Q: An arginine on one helix of the target, a DUF1877 domain-containing protein from the Terrabacteria group, meets both chains of this antibody Fv.

The target sequence is MGSLGVHFALTAEQSEGLLGADDPDDLLALVQEIEEELADEADQVNSDKAWDAIHRCLSDGTLDPAGGTYPLSHAVLGGTRLDAGEDYFVSHVTAVQVGDVARALALLDEQSFRERFFALDPDDYDGARDATDFAYTWSNLVEVTTFFTRAAQLDRSVIFTVDQ

The starting antibody is VH: QVQLVQSGAEVKKPGASVKVSCKASGYLKKNGFFEWVRQAPRQGLEWMGEIFWHKDYPRLNQKFKDRVTMTRDTSTSTVYMELSSLRSEDTAVYYCARIEYGPWDSYWGQGTLVTVSS VL: DIVMTQTPLSLSVTPGQPASISCRSSQSRNPNDYWDFLYWYLHKPGQPPQLLIYEASKRASGVPDRFSGSGSGTDFTLKISRVEAEDVGVYYCMQSYYAPYTFGGGTKVEIK

Modelled complex:
């Protein structure tokens, strides 16, 4: 089973709850509540395993959460890391930042993204790095872009989550 | 190709409002923004804000947020910028622009001179 | 707000000679980043502005190859390999990393 990356758009109350949690187990329970309470599928996007390549291509080619530059670095791993323990990754992007990220994603040039994808280091990136892998990655990025645009329109903050 | 045509020049008194229109013709790609930029006399360009074409979501320069409204009307392919509580320093040429993704193109309106005088 | 500082304020260039314009950002940036949201615009007399360069170094559609952009981090350069009469106008750099997005102060290019 591969690590599946999921983004959630948060209400102000949900964001305040997560940011106020000091204990990793409490934070994890709150994330589970957010997932369970989701009434609208558009308040989440599952990028499957594509989050790995997406973050690399939007940043510095690596999976370093600190890699790359705002705003594209914050699309996947680069937000404020919340402590959910060693087995789970949570990155938080404020509603203001979501606006900047949504704009940057909407302006992405497919040709430029393709060039970065095929420049990924085959010794570091575990995917096939072929035309099928690119199509899979790009199609998931389009869905992530749609998600961020809606979150920005609704003035929502966002978390990205993935099992480590 | 995209062409942008703006409404004509306006003369306003301090405290009034102005609404500038920007009508697009030609094919507009699904994703994109309309930008509003102004240039005061003997000054450079200043970003005022933008609005998504396919979503009613303006993003405004905080300098103007209480005084500027940006809207779009997809049925007439028109975007609007309204600036209220006008001051003499708001005298400027106001441009709308559209940036299209790959190949990257930019399309600019001809500009709208707004003069604020007592 | 990010301040974009352009130098020089003006250039007077003999036709056929090169020109170089610098743009410096007040915000520090990692020079190894893939994406540069740094743009160059030309505002010719009597015309609206036009995009010349996007992503710091890529030419917009229809822009002649005598225009080139370079730089990363805080320092960016626009070069014109051979200035022609049609290149007269005011050149602006612009950043779209952090709202409000900001332009440099402009560099006026004239022919001697």
């Amino acid at each position: 089973m591969g690590s599946l990356g999921v983004h959630f758009a948060l209400t102000a109350e949900q964001s305040e709850g997560l940011l106020g949690a000091d204990d990793p187990d409490d934070l994890l329970a709150l994330v589970q509540e957010i997932e369970e309470e989701l009434a609208d599928e558009a308040d989440q996007v599952n990028s499957d395993k594509a989050w790995d390549a997406i973050h690399r291509c939007l940043s510095d080619g690596t999976l370093d959460p600190a890699g790359g530059t705002y705003p594209l670095s914050h699309a996947v791993l680069g937000g404020t890391r919340l402590d959910a323990g060693e087995d789970y990754f949570v990155s938080h992007v404020t509603a203001v930042q979501v606006g900047d990220v949504a704009r940057a994603l909407a302006l992405l040039d497919e040709q430029s993204f393709r060039e970065r994808f095929f420049a990924l280091d085959p010794d570091d990136y575990d995917g096939a790095r072929d035309a099928t892998d690119f199509a899979y990655t790009w199609s998931n990025l389009v869905e992530v872009t749609t998600f961020f645009t809606r979150a920005a329109q609704l003035d929502r903050s966002v978390i990205f989550t993935v099992d480590q | 190709q995209v062409q942008l045509v703006q409404s004509g020049a306006e003369v306003k008194k301090p405290g009034a409002s102005v609404k500038v229109s920007c009508k697009a013709s030609g094919y507009l790609k699904k994703n994109g923004f309309f930008e509003w930029v102004r240039q005061a006399p003997r000054q450079g360009l200043e970003w005022m804000g933008e609005i998504f074409w396919h979503k009613d979501y303006p993003r405004l320069n905080q300098k103007f947020k209480d005084r500027v409204t940006m809207t779009r009307d997809t049925s007439t392919s028109t975007v609007y910028m309204e600036l209220s509580s006008l001051r003499s320093e708001d005298t400027a040429v106001y441009y709308c622009a559209r940036i299209e993704y790959g190949p990257w193109d930019s399309y600019w309106g001809q500009g709208t001179l707004v003069t604020v005088s007592s | 707000d990010i301040v974009m500082t352009q130098t020089p304020l003006s250039l007077s260039v003999t036709p056929g000679q090169p020109a170089s314009i610098s743009c410096r950002s007040s915000q520090s940036r990692n020079p190894n980043d893939y994406w540069d949201f740094l743009y160059w615009y030309l505002h010719k007399p009597g015309q609206p502005p036009q995009l010349l360069i996007y992503e710091a170094s890529k030419r917009a559609s229809g822009v002649p190859d005598r225009f080139s952009g370079s730089g990363s981090g805080t320092d960016f350069t626009l070069k014109i390999s051979r200035v022609e009469a049609e290149d007269v106008g005011v050149y602006y750099c612009m950043q779209s990393y952090y709202a409000p997005y900001t332009f440099g102060g402009g560099t006026k290019v004239e022919i001697k």

What surrounds that arginine?

A: Target Arg103 forms salt bridges with HC Glu35 and HC Glu50, hydrogen-bonds to LC Ser96, and lies against HC Phe33 and LC Tyr101. HC and LC mark the antibody's heavy and light chains, each numbered sequentially. Elsewhere, LC Trp35 nestles among target Leu58, Leu72 and Leu108. All structures and binding effects here are computed estimates, with no experimental test behind them.

Q: What does HC Glu50Asp/HC Arg59Ser/LC Tyr98Met do to the starting design?

A: It is expected to reduce affinity sharply. Originally, HC Glu50 pairs with target Arg103, HC Arg59 pairs with target Asp100, and LC Tyr98 rests on target Tyr70. Shorter side chains may leave those charges unpartnered, but the candidate cannot be placed reliably, so its contacts are unknown.

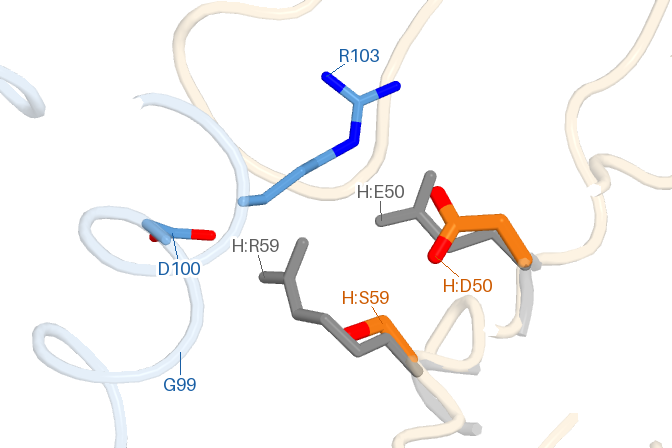
HC Glu50Asp/HC Arg59Ser is overlaid on the starting pose, with old side chains gray, new ones orange, and target Gly99, Asp100 and Arg103 blue. Dashes in these pictures mark polar contacts in a single prediction; the text goes by what most predictions agree on, which may be fewer bonds.

Q: How about HC Asp56Phe/HC Gly102Glu/LC Tyr98Trp?

A: This combination is predicted to destabilize the complex greatly, leaving no dependable binding arrangement. Neither HC position has a steady target contact beforehand. A larger ring at LC 98 might crowd target Tyr70, though the mutations' effects cannot be separated.

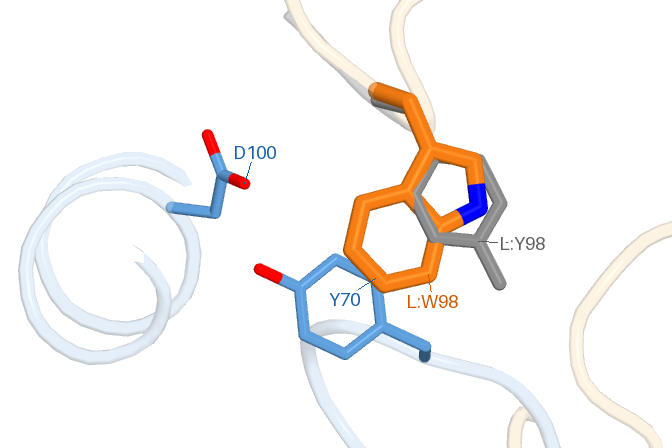
LC Tyr98Trp is overlaid on the starting pose near target Tyr70 and Asp100.

Q: And HC Phe33Met/HC Lys55His/LC Tyr98Leu?

A: A large reduction in affinity is expected. The candidate gives up aromatic rings against target Arg103, Leu107 and Tyr70, along with the lysine touching target Gln153. Flat rings may fit those surfaces better, but the new geometry is too uncertain to tell.

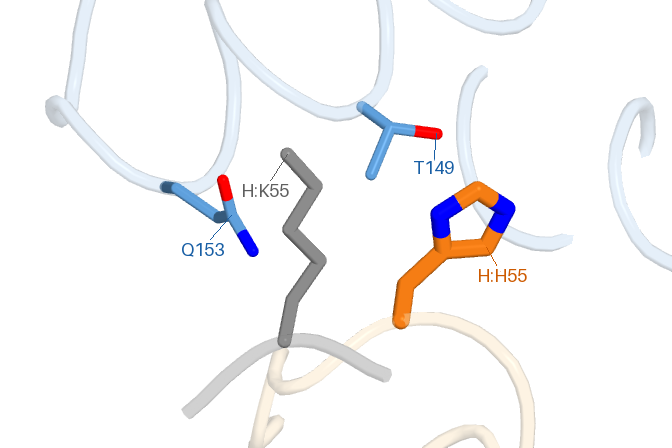
HC Lys55His appears beside target Thr149 and Gln153.

Q: What happens with HC Gly102Pro?

A: It is expected to enhance affinity greatly, and this candidate becomes the current lead. The glycine in CDR-H3 has no steady contact, whereas proline rests against target Asp109. Proline also restricts the backbone, which may hold the loop in a useful shape. Nearby, HC Phe52 shifts from target Thr149 to Arg103, while that arginine loses its contact with HC Phe33 and its salt bridge to HC Glu35.

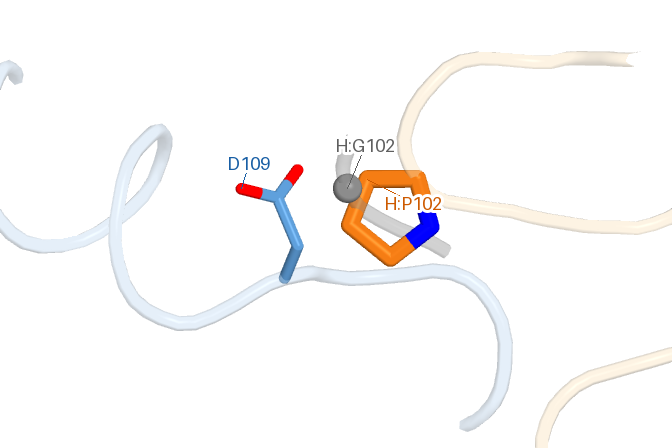
HC Gly102Pro is shown with target Asp109.

Q: With that carried forward, what does HC Tyr101Pro do?

A: The mutation is predicted to destabilize the complex. Tyrosine lies against target Ala106 and Leu107 and hydrogen-bonds to the Ala106 backbone, while proline only grazes Ala106. Target Arg103 regains HC Phe33 and HC Glu35 but loses packing with HC Glu50 and HC Phe52. That exchange apparently fails to make up for the tyrosine.

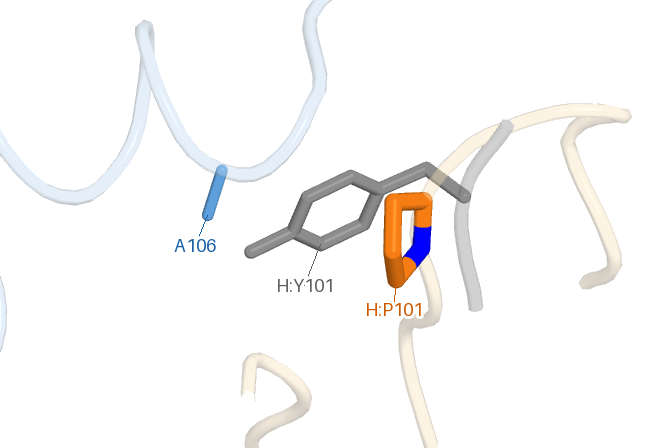
HC Tyr101Pro is shown near target Ala106, with the earlier antibody overlaid on the new pose.

Q: How does HC Asn31His compare with the current lead?

A: Reduced affinity is expected. Neither residue at this CDR-H1 position touches the target steadily, so the contacts do not explain the result.

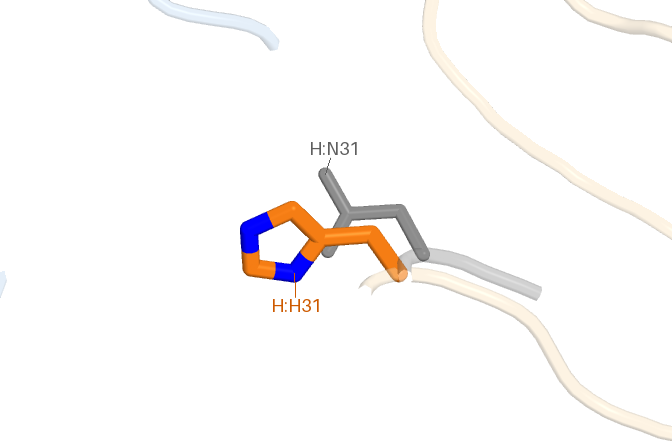
HC Asn31His is shown with no target residue close enough to draw.

Q: What about HC Tyr57Trp?

A: The prediction is a strongly destabilized complex. This CDR-H2 tyrosine sits against target Ala152 and Gln153 and, in the current lead, hydrogen-bonds to the Ala152 backbone. Tryptophan is bulkier and lacks the hydroxyl, which may be why no clear binding mode emerges.

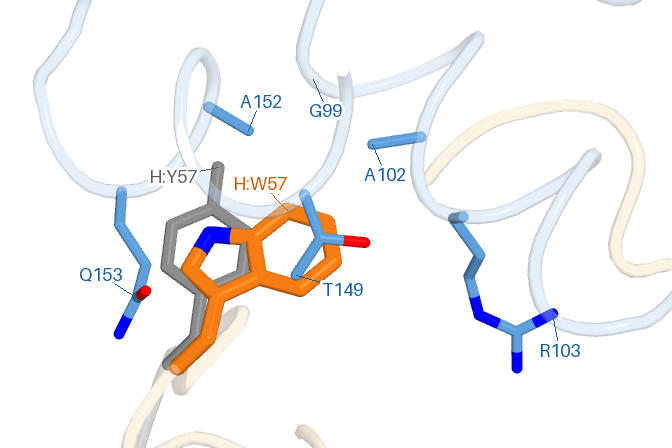
HC Tyr57Trp appears among target residues including Arg103, Ala152 and Gln153.

Q: Where does HC Phe52Glu/LC Ser28Tyr/LC Arg29Phe fall?

A: It is expected to reduce affinity substantially. In the current lead, HC Phe52 contacts target Arg103 and Ala106, LC Arg29 touches target Thr69, and LC Ser28 has no steady partner. Glutamate would replace a packing surface with another charge near the antibody's existing acids. That is only a possible cause, since the candidate's placement is unresolved and the LC also changes.

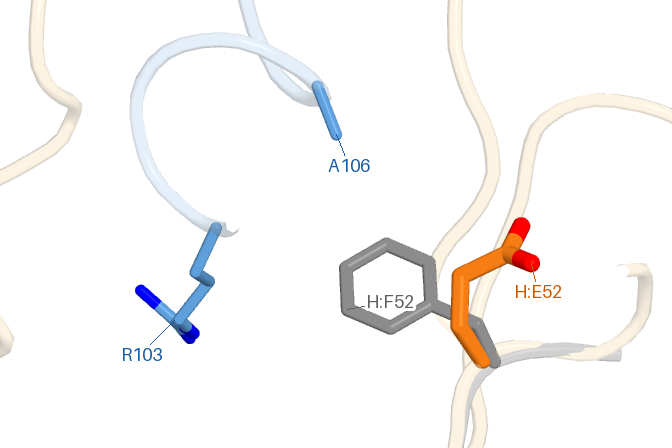
HC Phe52Glu is overlaid on the current lead's pose beside target Arg103 and Ala106.

Q: And LC Arg29Pro/LC Tyr34Thr/LC Tyr98Phe?

A: Together they are predicted to destabilize the complex severely, with no trustworthy new contacts. LC Tyr34 spans target Cys57, Ser59, Asp60, Gly61 and Arg116, a surface threonine is probably too small to cover. The other mutations alter the partners of target Thr69 and Tyr70 and may contribute.

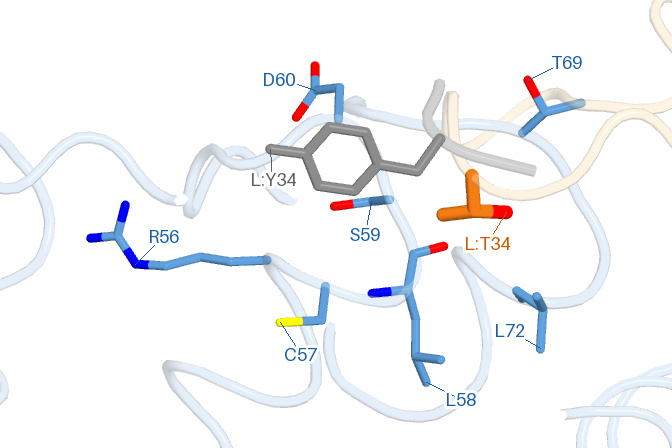
LC Tyr34Thr is overlaid on the current lead's pose near target Cys57, Ser59 and Asp60.

Q: What follows from LC Tyr97Lys?

A: Affinity is expected to be much reduced. The CDR-L3 tyrosine leans on target Thr69 and Pro71. A flexible, charged lysine plausibly suits that uncharged patch poorly, although where it would settle is unclear.

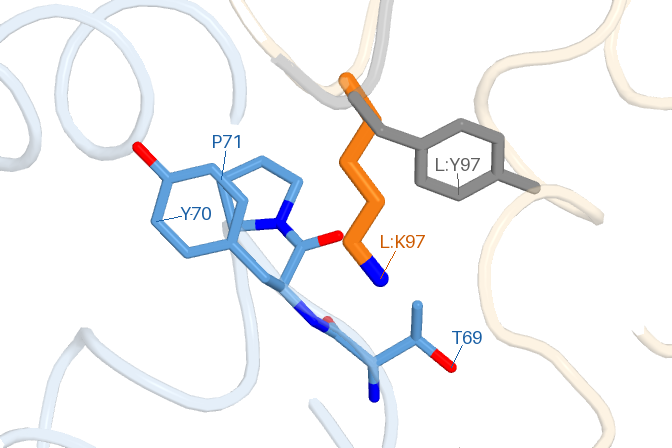
LC Tyr97Lys is overlaid on the current lead's pose beside target Thr69, Tyr70 and Pro71.

Q: How does LC Asp33Leu fare?

A: It is predicted to destabilize the complex markedly, and the antibody finds no convincing position. The CDR-L1 aspartate touches target Gly68 and hydrogen-bonds to both the backbone and side chain of target Thr69. Leucine's side chain cannot hydrogen-bond, suggesting that this target loop needs a polar partner.

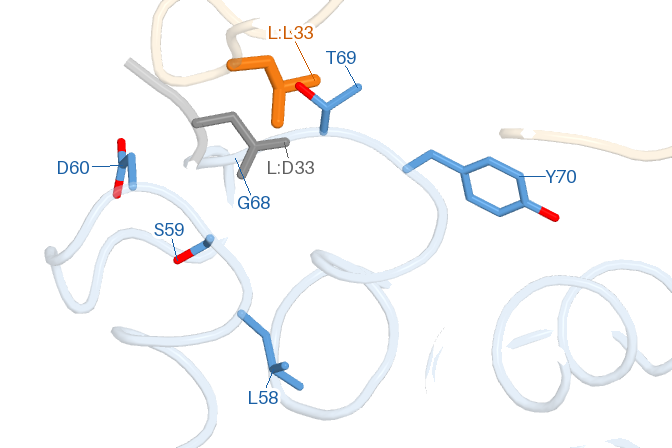
LC Asp33Leu is overlaid on the current lead's pose near target Asp60, Gly68 and Thr69.

Q: What about HC Lys55Val/HC Tyr101Pro/LC Asp33Ser?

A: This candidate is expected to enhance affinity and becomes the current lead. HC Val55 touches target Thr149 and Gln153, where lysine touches only Thr149. HC Pro101 keeps contact with target Leu107 but gives up the hydrogen bond to target Ala106. LC Ser33 still meets target Gly68 and hydrogen-bonds to Thr69, so a negative charge seems dispensable there.

Elsewhere, HC Phe33 and HC Glu35 return to target Arg103, while HC Tyr57 loses its bond to target Ala152 and LC Tyr97 leaves target Pro71. No single mutation can take the credit. HC Tyr101Pro alone is predicted to be destabilizing, so its companions may either outweigh its cost or change how it fits.

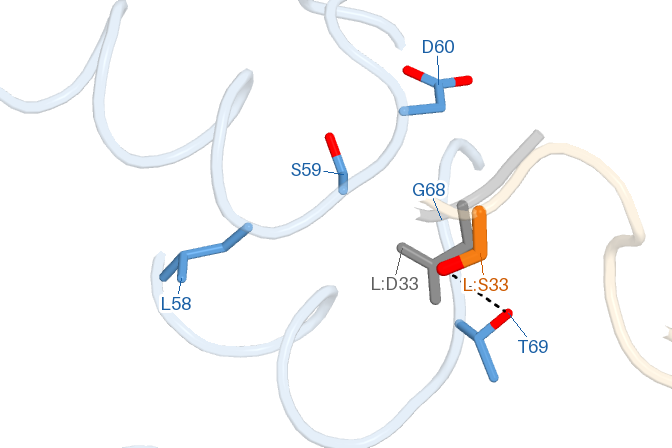
LC Asp33Ser appears with target Leu58, Ser59, Asp60, Gly68 and Thr69.

Q: On that background, what does LC Ala99Tyr do?

A: A steep reduction in affinity is expected. Alanine only brushes target Asp100, and there may be no room for a large ring. The candidate has no well-defined pose to confirm this.

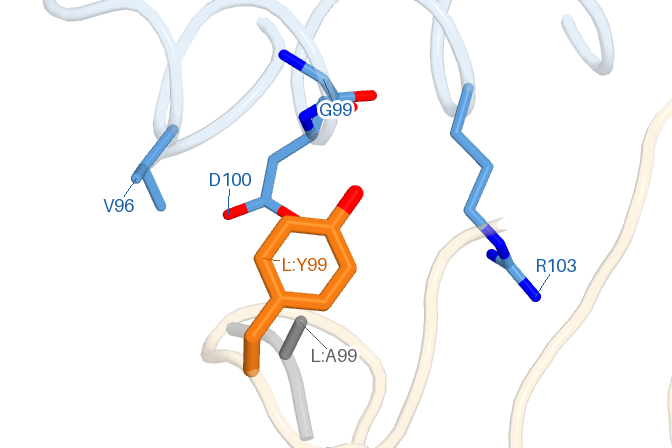
LC Ala99Tyr is overlaid on the current lead's pose near target Val96, Gly99, Asp100 and Arg103.

Q: And HC Phe52Ala/HC Pro101Tyr/LC Tyr34Asn?

A: The complex is predicted to be greatly destabilized, with its geometry left uncertain. Tyrosine returns to the position beside target Leu107, but the HC loses its ring against target Arg103 and Thr149, and the LC loses its ring over target Ser59 to Gly61. Lost aromatic packing is a plausible cause, though neither loss is isolated.

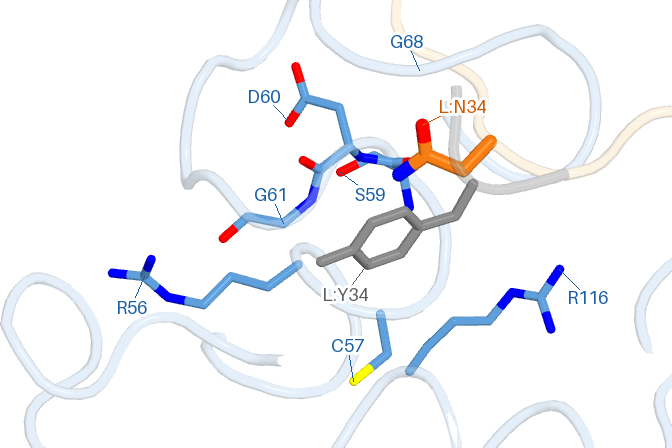
LC Tyr34Asn is overlaid on the current lead's pose near target Cys57, Ser59, Asp60, Gly61 and Arg116.

Q: How about HC Phe33Arg?

A: It is expected to reduce affinity drastically. The CDR-H1 phenylalanine lies against target Arg103 and Leu107. No reliable arrangement emerges for arginine, which would presumably put a positive charge beside both a like charge and a nonpolar side chain.

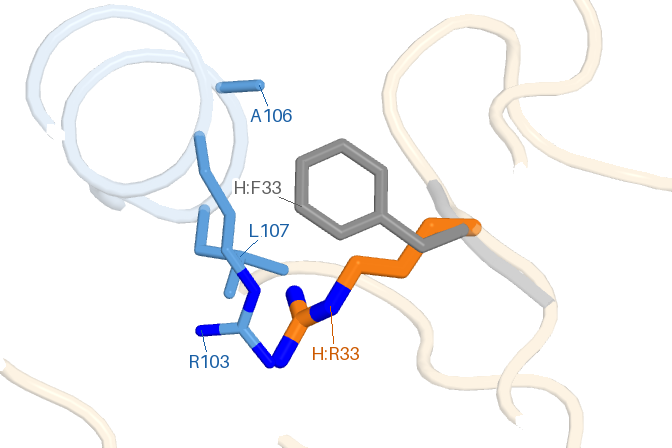
HC Phe33Arg is overlaid on the current lead's pose beside target Arg103, Ala106 and Leu107.

Q: Which candidate ranks highest overall?

A: The one carrying HC Lys55Val/HC Tyr101Pro/HC Gly102Pro/LC Asp33Ser. These mutations are expected to enhance affinity greatly over the start, and the interface is modeled with confidence.

Its sequence is VH: QVQLVQSGAEVKKPGASVKVSCKASGYLKKNGFFEWVRQAPRQGLEWMGEIFWHVDYPRLNQKFKDRVTMTRDTSTSTVYMELSSLRSEDTAVYYCARIEPPPWDSYWGQGTLVTVSS VL: DIVMTQTPLSLSVTPGQPASISCRSSQSRNPNSYWDFLYWYLHKPGQPPQLLIYEASKRASGVPDRFSGSGSGTDFTLKISRVEAEDVGVYYCMQSYYAPYTFGGGTKVEIK

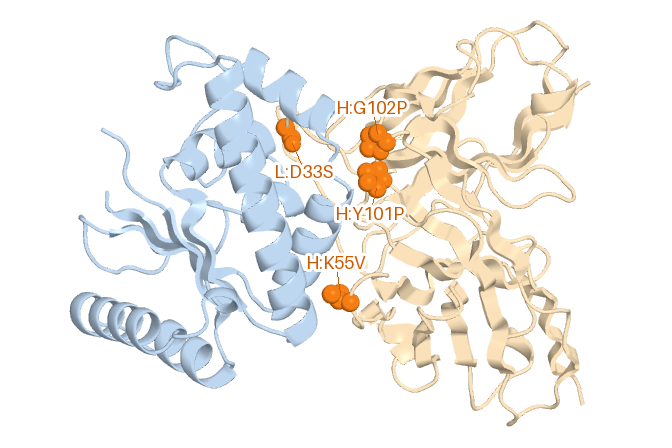
The whole complex shows the target in pale blue and the antibody in pale orange, with side chains that differ from the start as orange spheres.

Q: What does this target want from a binder?

A: The predictions favor surrounding target Arg103 with acids at HC 35 and HC 50 and aromatic rings at HC 33, HC 52 and LC 101, while HC Arg59 pairs with target Asp100. Proline at HC 102, against target Asp109, has the clearest individual support. Valine at HC 55, proline at HC 101 and serine at LC 33 are favored only as a set.

On the LC side, the preferred model places Trp35 among the target's leucines, Tyr34 over the loop around target Ser59, and Tyr97 and Tyr98 against target Thr69 and Tyr70. LC 33 appears to need a small side chain that can hydrogen-bond. The predictions argue against leucine there, positive charges replacing the rings at HC 33 or LC 97, and extra bulk at HC 57 or LC 99.